# Tuning a minibinder against a Eubacteriales phosphoesterase

The starting design was a helical minibinder of 78 residues, modelled against a phosphoesterase from Eubacteriales.

Target sequence: MRKYIICSDIHGRSENLKQLLADEQDADGLIIAGDLELDPDVIADLVYRNYMNDCPIHAVSGNCDSYNPAAQRLRPIDVFDIAGGNRVFLTHGNRYGVPGTDVLSYAAEEQGCNIVIFGHTHMFFCEREAGILFINPGALKSFEYAIMTVSDDGSVSVERKSIR

Starting design: MSKEEFVREIKELLRKPRPIRPLDELLEKNPEYRELLLEVVRRRVERYPADSEDEEVRQKGQNYLFMYFYFKRKLASQ

A model of the two together, with the target as the first chain:
Amino acid sequence: MRKYIICSDIHGRSENLKQLLADEQDADGLIIAGDLELDPDVIADLVYRNYMNDCPIHAVSGNCDSYNPAAQRLRPIDVFDIAGGNRVFLTHGNRYGVPGTDVLSYAAEEQGCNIVIFGHTHMFFCEREAGILFINPGALKSFEYAIMTVSDDGSVSVERKSIR
Amino acid sequence: MSKEEFVREIKELLRKPRPIRPLDELLEKNPEYRELLLEVVRRRVERYPADSEDEEVRQKGQNYLFMYFYFKRKLASQ
Repeated sequence: MRKYIICSDIHGRSENLKQLLADEQDADGLIIAGDLELDPDVIADLVYRNYMNDCPIHAVSGNCDSYNPAAQRLRPIDVFDIAGGNRVFLTHGNRYGVPGTDVLSYAAEEQGCNIVIFGHTHMFFCEREAGILFINPGALKSFEYAIMTVSDDGSVSVERKSIR
Repeated sequence: MSKEEFVREIKELLRKPRPIRPLDELLEKNPEYRELLLEVVRRRVERYPADSEDEEVRQKGQNYLFMYFYFKRKLASQ
């Protein structure tokens, strides 16, 4: 079983990220769907100082990150594999017509992805459409995040969570 | 421990999952090598571009990049 922390739209609320990481242990990955408004070194420090979540960080830039030169090292899109043969298309969503899923679905299919993780709307969303699982964890600025669990058989479950 | 032994230990730990805790422990036992650790990680960041079209190279590059940021910040605060 593998555990992934999914958050988005932090908007500089480093204390919210710190509390999330204190509440969740033994993660196999941290996935951040943009609008961090935090320097990548702040993120790395918060994740790794605890050792409880010494795990890969998958972070993309959002529309609010374009005004922060320190976040320029983040890509706007990432594609990666996770446990169970699952493949993730990660983006903030601001250029993909969210909350609609049609443009995201096209992009995900083009990259062979069966999971799409996005943010931007600050609204939790978790639906399966045409063989793709779409996940928006809500906004960490508003104390919302999600836990994605991949079972040994490759099945995916998503739990909506809050740090309050 | 010698400089060469320290570098070999870093490279071995970097092949394993969850390398941050053991790297911190190695550094605590060998504080004279803190800049050497940062240099080894920096070279990994340069070797593995985090924006590579090769997914395996990209994943390594992203991991090394965040690891580099962690150690750079940690050492700057000392």

All structures and outcomes here came from prediction rather than measurement, and real binding may differ.

The binder's fourth helix laid Phe66, Phe69 and Tyr70 against the target helix running from Pro40 to Tyr48. Its Glu55, Arg58 and Arg73 formed salt bridges with, respectively, the target's Arg87, Asp78 and the Asp41/Asp45 pair. At one edge, the binder's Arg18, Ile20, Arg21 and Asp24 gathered around the target's Tyr51 and Asp54. Each trial edited the running best, initially this design.

## The Asp54 edge and the fourth helix

Trial 1 combined R18I and P19Y, and the prediction placed it far below the running best. The binder's Arg18 had formed a salt bridge with the target's Asp28, hydrogen-bonded to the Ala27 backbone and rested on Asp54, which Pro19 only grazed. The variant had no reliable pose. Isoleucine cannot make those polar bonds, and replacing proline may have loosened the backbone, but the two effects could not be separated.

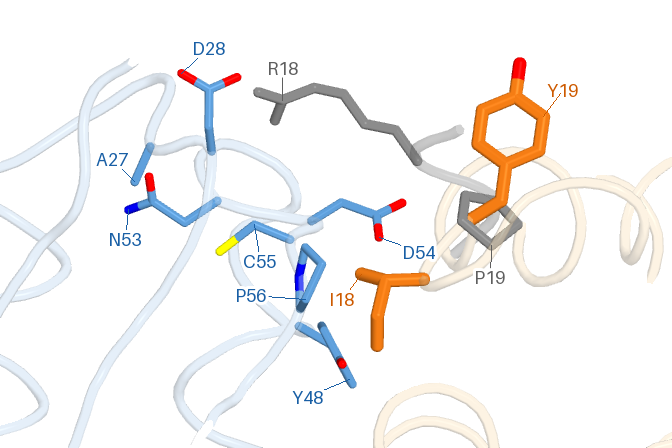
R18I and P19Y, laid onto the earlier pose near the target's Ala27, Asp28 and Asp54, with old side chains gray, new ones orange and target residues blue. In every panel, a dashed line is a polar contact in that particular model; the text counts only contacts that most of the models share.

Trial 2, F69E, probably made a much worse binder, according to the model. The binder's Phe69 had lain against the target's Pro40, Asp41 and Arg73, and with glutamate no dependable pose emerged. A negative charge beside Asp41 was a plausible cause.

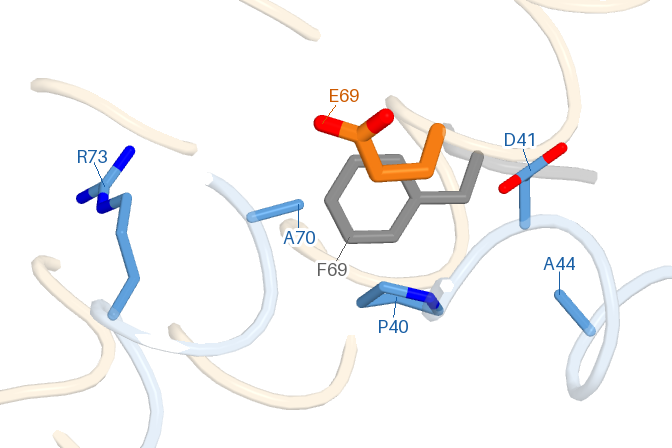
F69E beside the target's Pro40, Asp41 and Arg73.

For trial 3, Q62H, the computed verdict was an equivalent binder. The binder's Gln62 had brushed the target's His58 and Asp78, and histidine made similarly faint contact with Ile57, Ala59, Leu74 and Asp78. The binder's Arg18 gained a hydrogen bond to the target's Asp54 backbone, to no evident benefit.

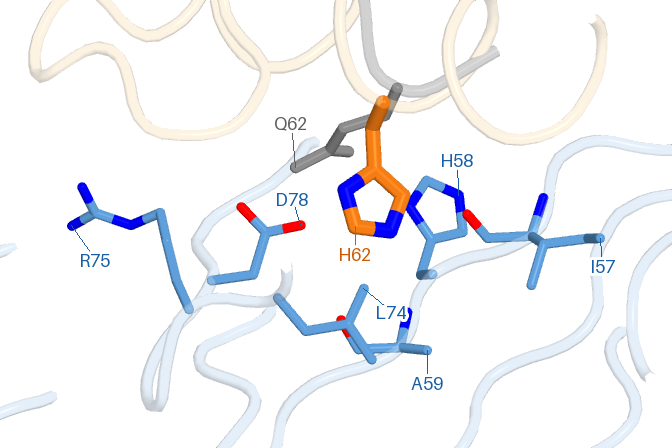
Q62H among the target's Ile57, Ala59, Leu74 and Asp78.

In trial 4, R18T with D24K appeared detrimental to predicted binding. Threonine is uncharged and probably too short for the bonds that the binder's Arg18 had made, while lysine replaced an aspartate hydrogen-bonded to the target's Tyr51. The pose became uncertain, and either edit could have been responsible.

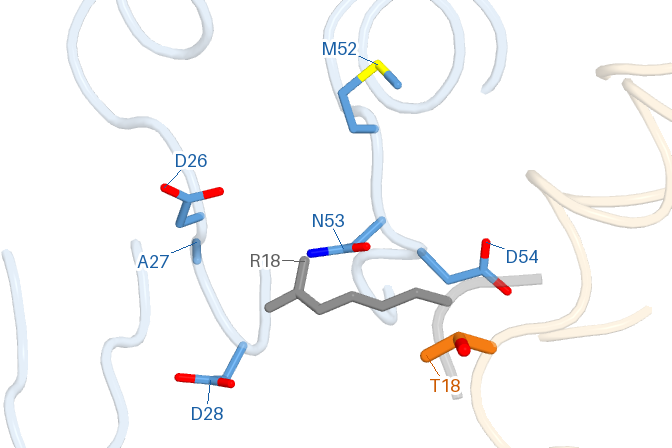
R18T near the target's Ala27, Asp28 and Asp54.

Trial 5 paired R18K with F69P and was modelled as level with the running best. Lysine kept only the contact with the target's Asp54, and proline only the one with Asp41. Meanwhile, the binder's Glu53 gained a salt bridge to the target's Arg75, and its Phe66 reached Ile43, perhaps compensating. The ring at position 69 was thus dispensable in this pairing, suggesting that the glutamate's charge had been the trouble in trial 2.

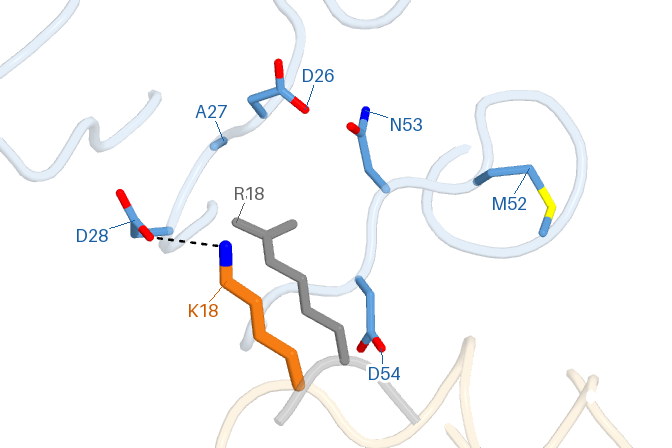
R18K near the target's Asp28, Asn53 and Asp54.

## The margins of the interface

Trial 6, K74E, was predicted to be a worse binder. The binder's Lys74 had only skimmed the target's Tyr51, and glutamate made no lasting contact. The binder's Gln62 gained a hydrogen bond to the target's Ala59 backbone and its Phe66 reached Ile43, so the contacts did not explain the decline. Added negative charge may have suited this largely acidic surface poorly.

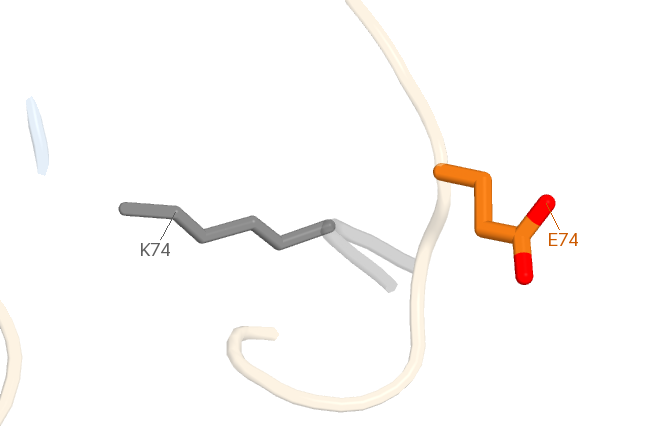
K74E, with the old binder laid onto the new pose and no target residue near enough to draw.

The modelled verdict on trial 7, R15N, was an improved binder, and it became the running best. Neither residue, in the binder's first helix, held any steady contact with the target. The binder's Arg18 gained a hydrogen bond to the target's Asp54 backbone, but that had also happened without benefit in trial 3. The reason for the gain remained unclear.

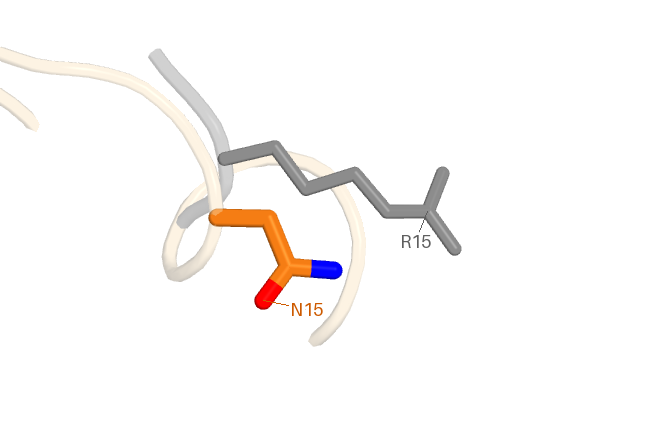
R15N, with no target residue near enough to draw.

## Around the target's Arg73 and Leu74

In trial 8, A50P with Q62I appeared beneficial to predicted binding, and both edits were carried forward. In a binder loop, Ala50 had scarcely reached the target's Arg75, whereas proline settled against the target's Arg73. Position 62 traded a hydrogen bond to Asp78, present in the running best, for nonpolar contact with Leu74.

The binder's Arg58, Asn63 and Met67 also gained contacts with the target's Asp78, Ile57 backbone and Tyr48, respectively, while its Arg18 lost the Asp28 salt bridge and Phe66 left Pro40. A stiffer loop and better hydrophobic packing could each have helped.

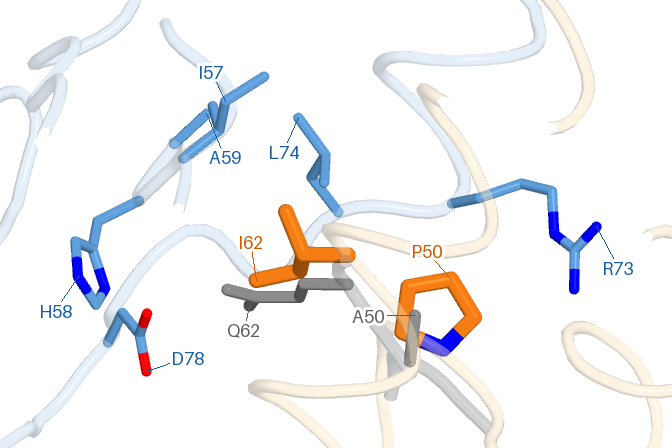
Q62I and A50P near the target's Ile57, Arg73, Leu74 and Asp78.

## The Tyr51 loop and the Arg87 strand

Trial 9, R18E with D24E, fell far below the running best in the prediction. Glutamate at 18 touched the target's Asn53 but brought a like charge close to Asp54. The longer acid at 24 lost its hold on the target's Tyr51, as did the binder's Ile20 and Arg21. Repulsion and poor fit may both have helped lift this edge away.

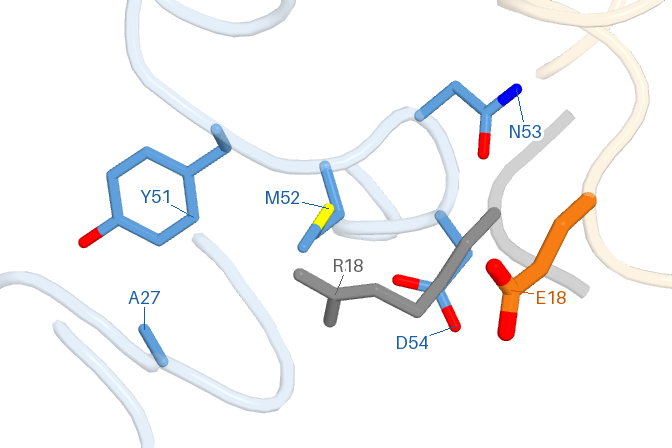
R18E near the target's Tyr51, Asn53 and Asp54.

Trial 10, E55L, gave what the model judged a worse binder. Like the binder's Glu55, leucine lay against the target's Val79. It removed a like charge near Asp81, but also the salt bridge to Arg87, which seemed to matter more. Among other shifts, the backbone of the binder's Ser52 lost its hydrogen bond to the target's Arg75, and Ile62 left Leu74.

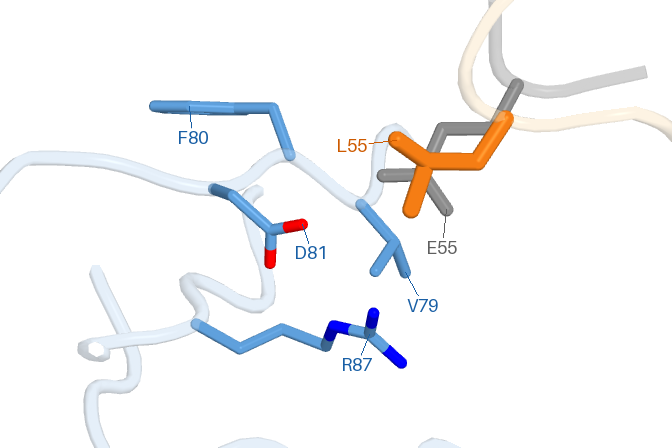
E55L beside the target's Val79, Asp81 and Arg87.

## From the target's Gln72 to Val79

For trial 11, D51Q, the predicted verdict was an equivalent binder, so the edit was not kept. The binder's Asp51 had made glancing contact with the target's Arg73 and Arg75. Glutamine rested on both and hydrogen-bonded to the Gln72 backbone. Losing a negative charge near two arginines may have cancelled the value of those contacts.

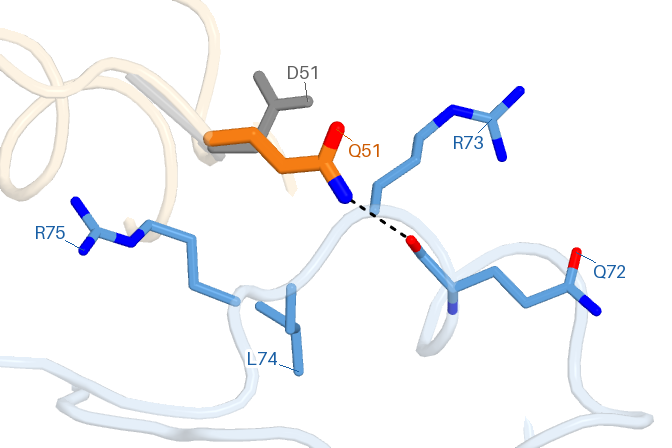
D51Q beside the target's Gln72, Arg73 and Arg75.

In trial 12, I62T appeared highly detrimental to modelled binding. The binder's Ile62 had leaned on the target's Leu74, but the smaller, more polar threonine merely brushed Ile57. The binder's Arg58 also stopped packing against Asp78. Since glutamine and histidine had served here earlier, lost bulk seemed a likelier cause than polarity alone.

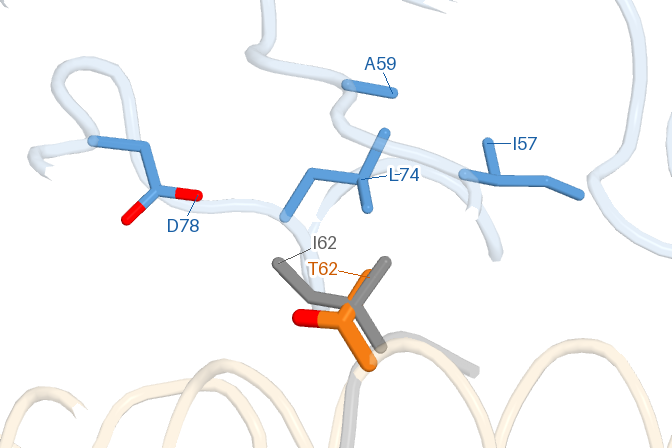
I62T among the target's Ile57, Ala59, Leu74 and Asp78.

Trial 13, R58E, was computed to lie far below the running best. Despite sitting against the target's Arg75, the binder's Arg58 had formed a salt bridge with Asp78 and a hydrogen bond to the Val79 backbone. Glutamate lost both and faced Asp78 with a like charge. The binder's Pro50 and Ile62 lost their contacts too, suggesting that the arginine steadied this whole region.

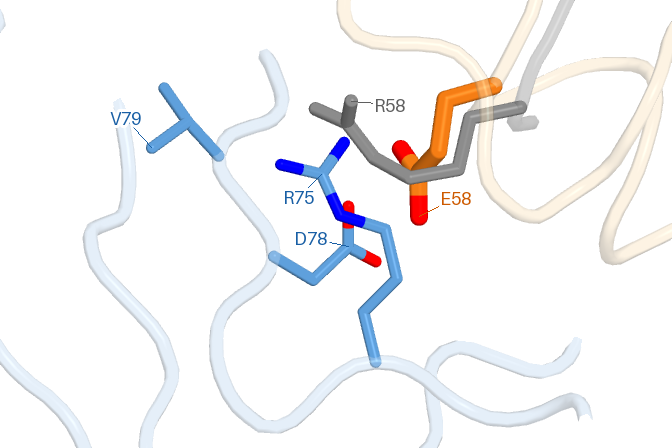
R58E beside the target's Arg75, Asp78 and Val79.

Trial 14, I62G, probably gave a much worse binder, going by the prediction. Glycine surrendered the contact with the target's Leu74 and only grazed Ile57. The binder's Phe66 reached Leu74 and Pro40, but its Pro50, Ser52 and Arg58 each lost a contact. This again pointed to a need for bulk, though glycine also tends to destabilize helices.

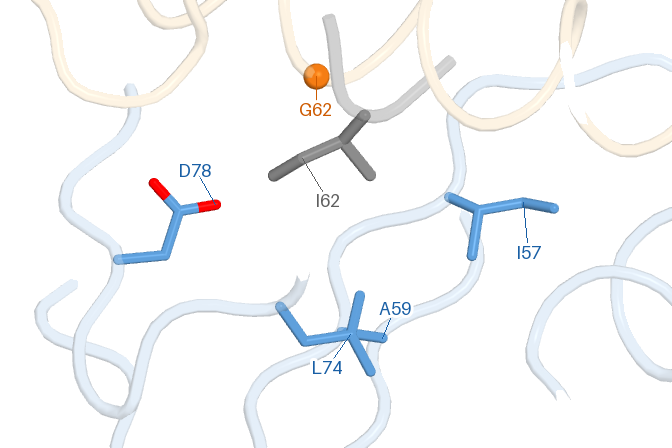
I62G among the target's Ile57, Ala59, Leu74 and Asp78.

## The target's Pro40 helix and its flanks

The computed verdict on trial 15, R18Q with Y70E, was a severely impaired binder. Glutamine made only faint contact around the target's Asp54, where Arg18 had rested. The binder's Tyr70 had covered the target's Ala44, Asp45 and Tyr48. Glutamate gained a salt bridge to Arg49 but left Ala44 and Tyr48 and crowded the acidic Asp45. Despite new contacts elsewhere, the binder's Ile20 came off the target's Tyr51 and Asp54. Neither edit could be blamed alone.

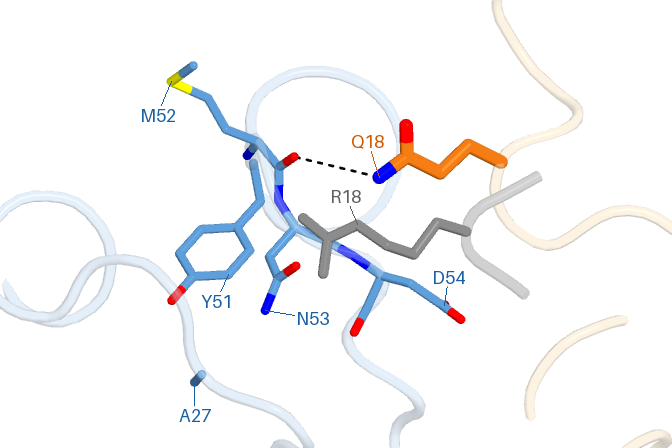
R18Q near the target's Met52, Asn53 and Asp54.

In trial 16, L65W appeared beneficial to computed binding, and it became the running best. The binder's Leu65 had packed only against the target's Arg73, while tryptophan spanned Pro40, Ala70, Arg73 and Leu74. Its broad ring plausibly suited these nonpolar surfaces and the arginine's long side chain. The binder's Asp51 gained a salt bridge to that arginine, and Phe66 returned to Pro40. Its Ile62 and Phe69 gave up Leu74 and Ala70, both now covered by tryptophan.

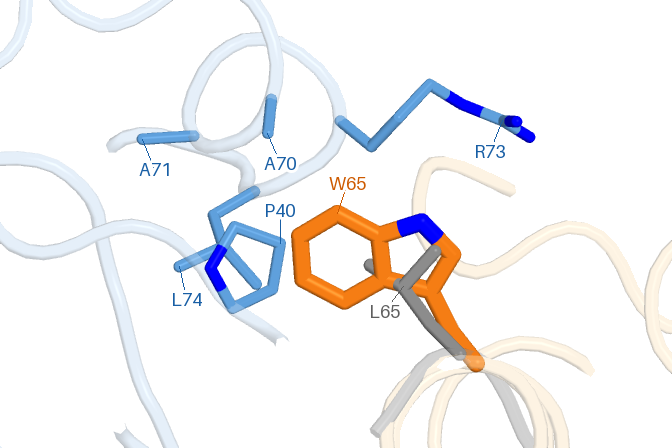
L65W against the target's Pro40, Ala70, Arg73 and Leu74.

Trial 17, E55I, was predicted to sit below the running best. Isoleucine kept the contact with the target's Val79 but lost the salt bridge to Arg87, and the binder's Ser52 again lost its backbone hydrogen bond to Arg75. Both branched hydrophobic replacements suggested that the charge pair was worth its proximity to Asp81.

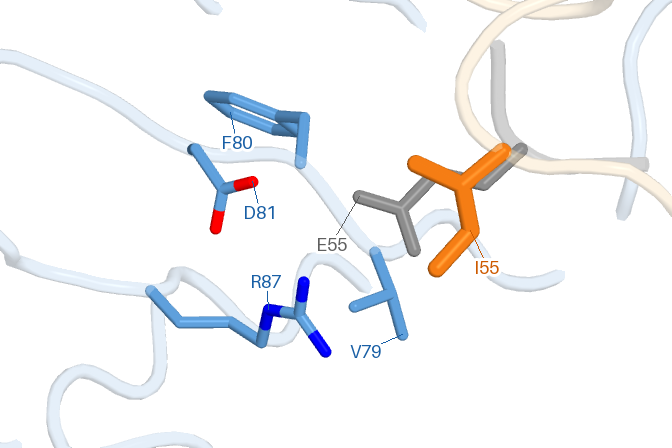
E55I beside the target's Val79, Asp81 and Arg87.

## What this target wants

The best design was that of trial 16, carrying R15N, A50P, Q62I and L65W. It was predicted to bind far better than the start, with a confidently modelled interface.

Final design: MSKEEFVREIKELLNKPRPIRPLDELLEKNPEYRELLLEVVRRRVERYPPDSEDEEVRQKGINYWFMYFYFKRKLASQ

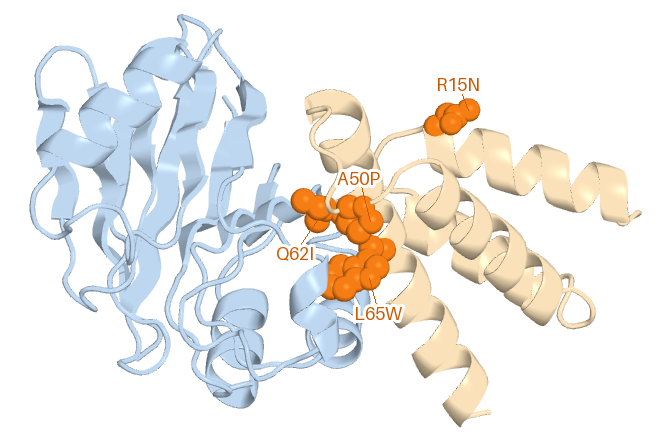
The final complex, with the target pale blue, the binder pale orange and side chains that differ from the start as orange spheres.

The predictions favored an aromatic core on the binder's fourth helix: Trp65 between the target's Pro40 and Leu74, with Phe66 and Tyr70 over Ala44 and Tyr48. Position 62 needed bulk, with isoleucine retained and threonine and glycine faring badly. Pro50 arrived with Ile62, so its own value remained unknown, and the contacts left the benefit of Asn15 unexplained.

Around that core, the models favored matched charges: the binder's Arg58 with the target's Asp78, and its Glu55 with Arg87. The binder's Arg73 bridged Asp41 and Asp45, and its Ile20, Arg21 and Asp24 held the target's Tyr51. Position 18 seemed to prefer a long, positive side chain, though these edge positions were changed only in paired edits or not at all.

Above all, the predictions argued against new acids facing the target's aspartates. Glutamate at binder position 58, 69 or 74 lowered predicted binding on its own, and at 18 and 70 it featured in pairs that fared much worse. They also argued against shrinking position 62 or trading the salt bridge at 55 for a hydrophobic side chain.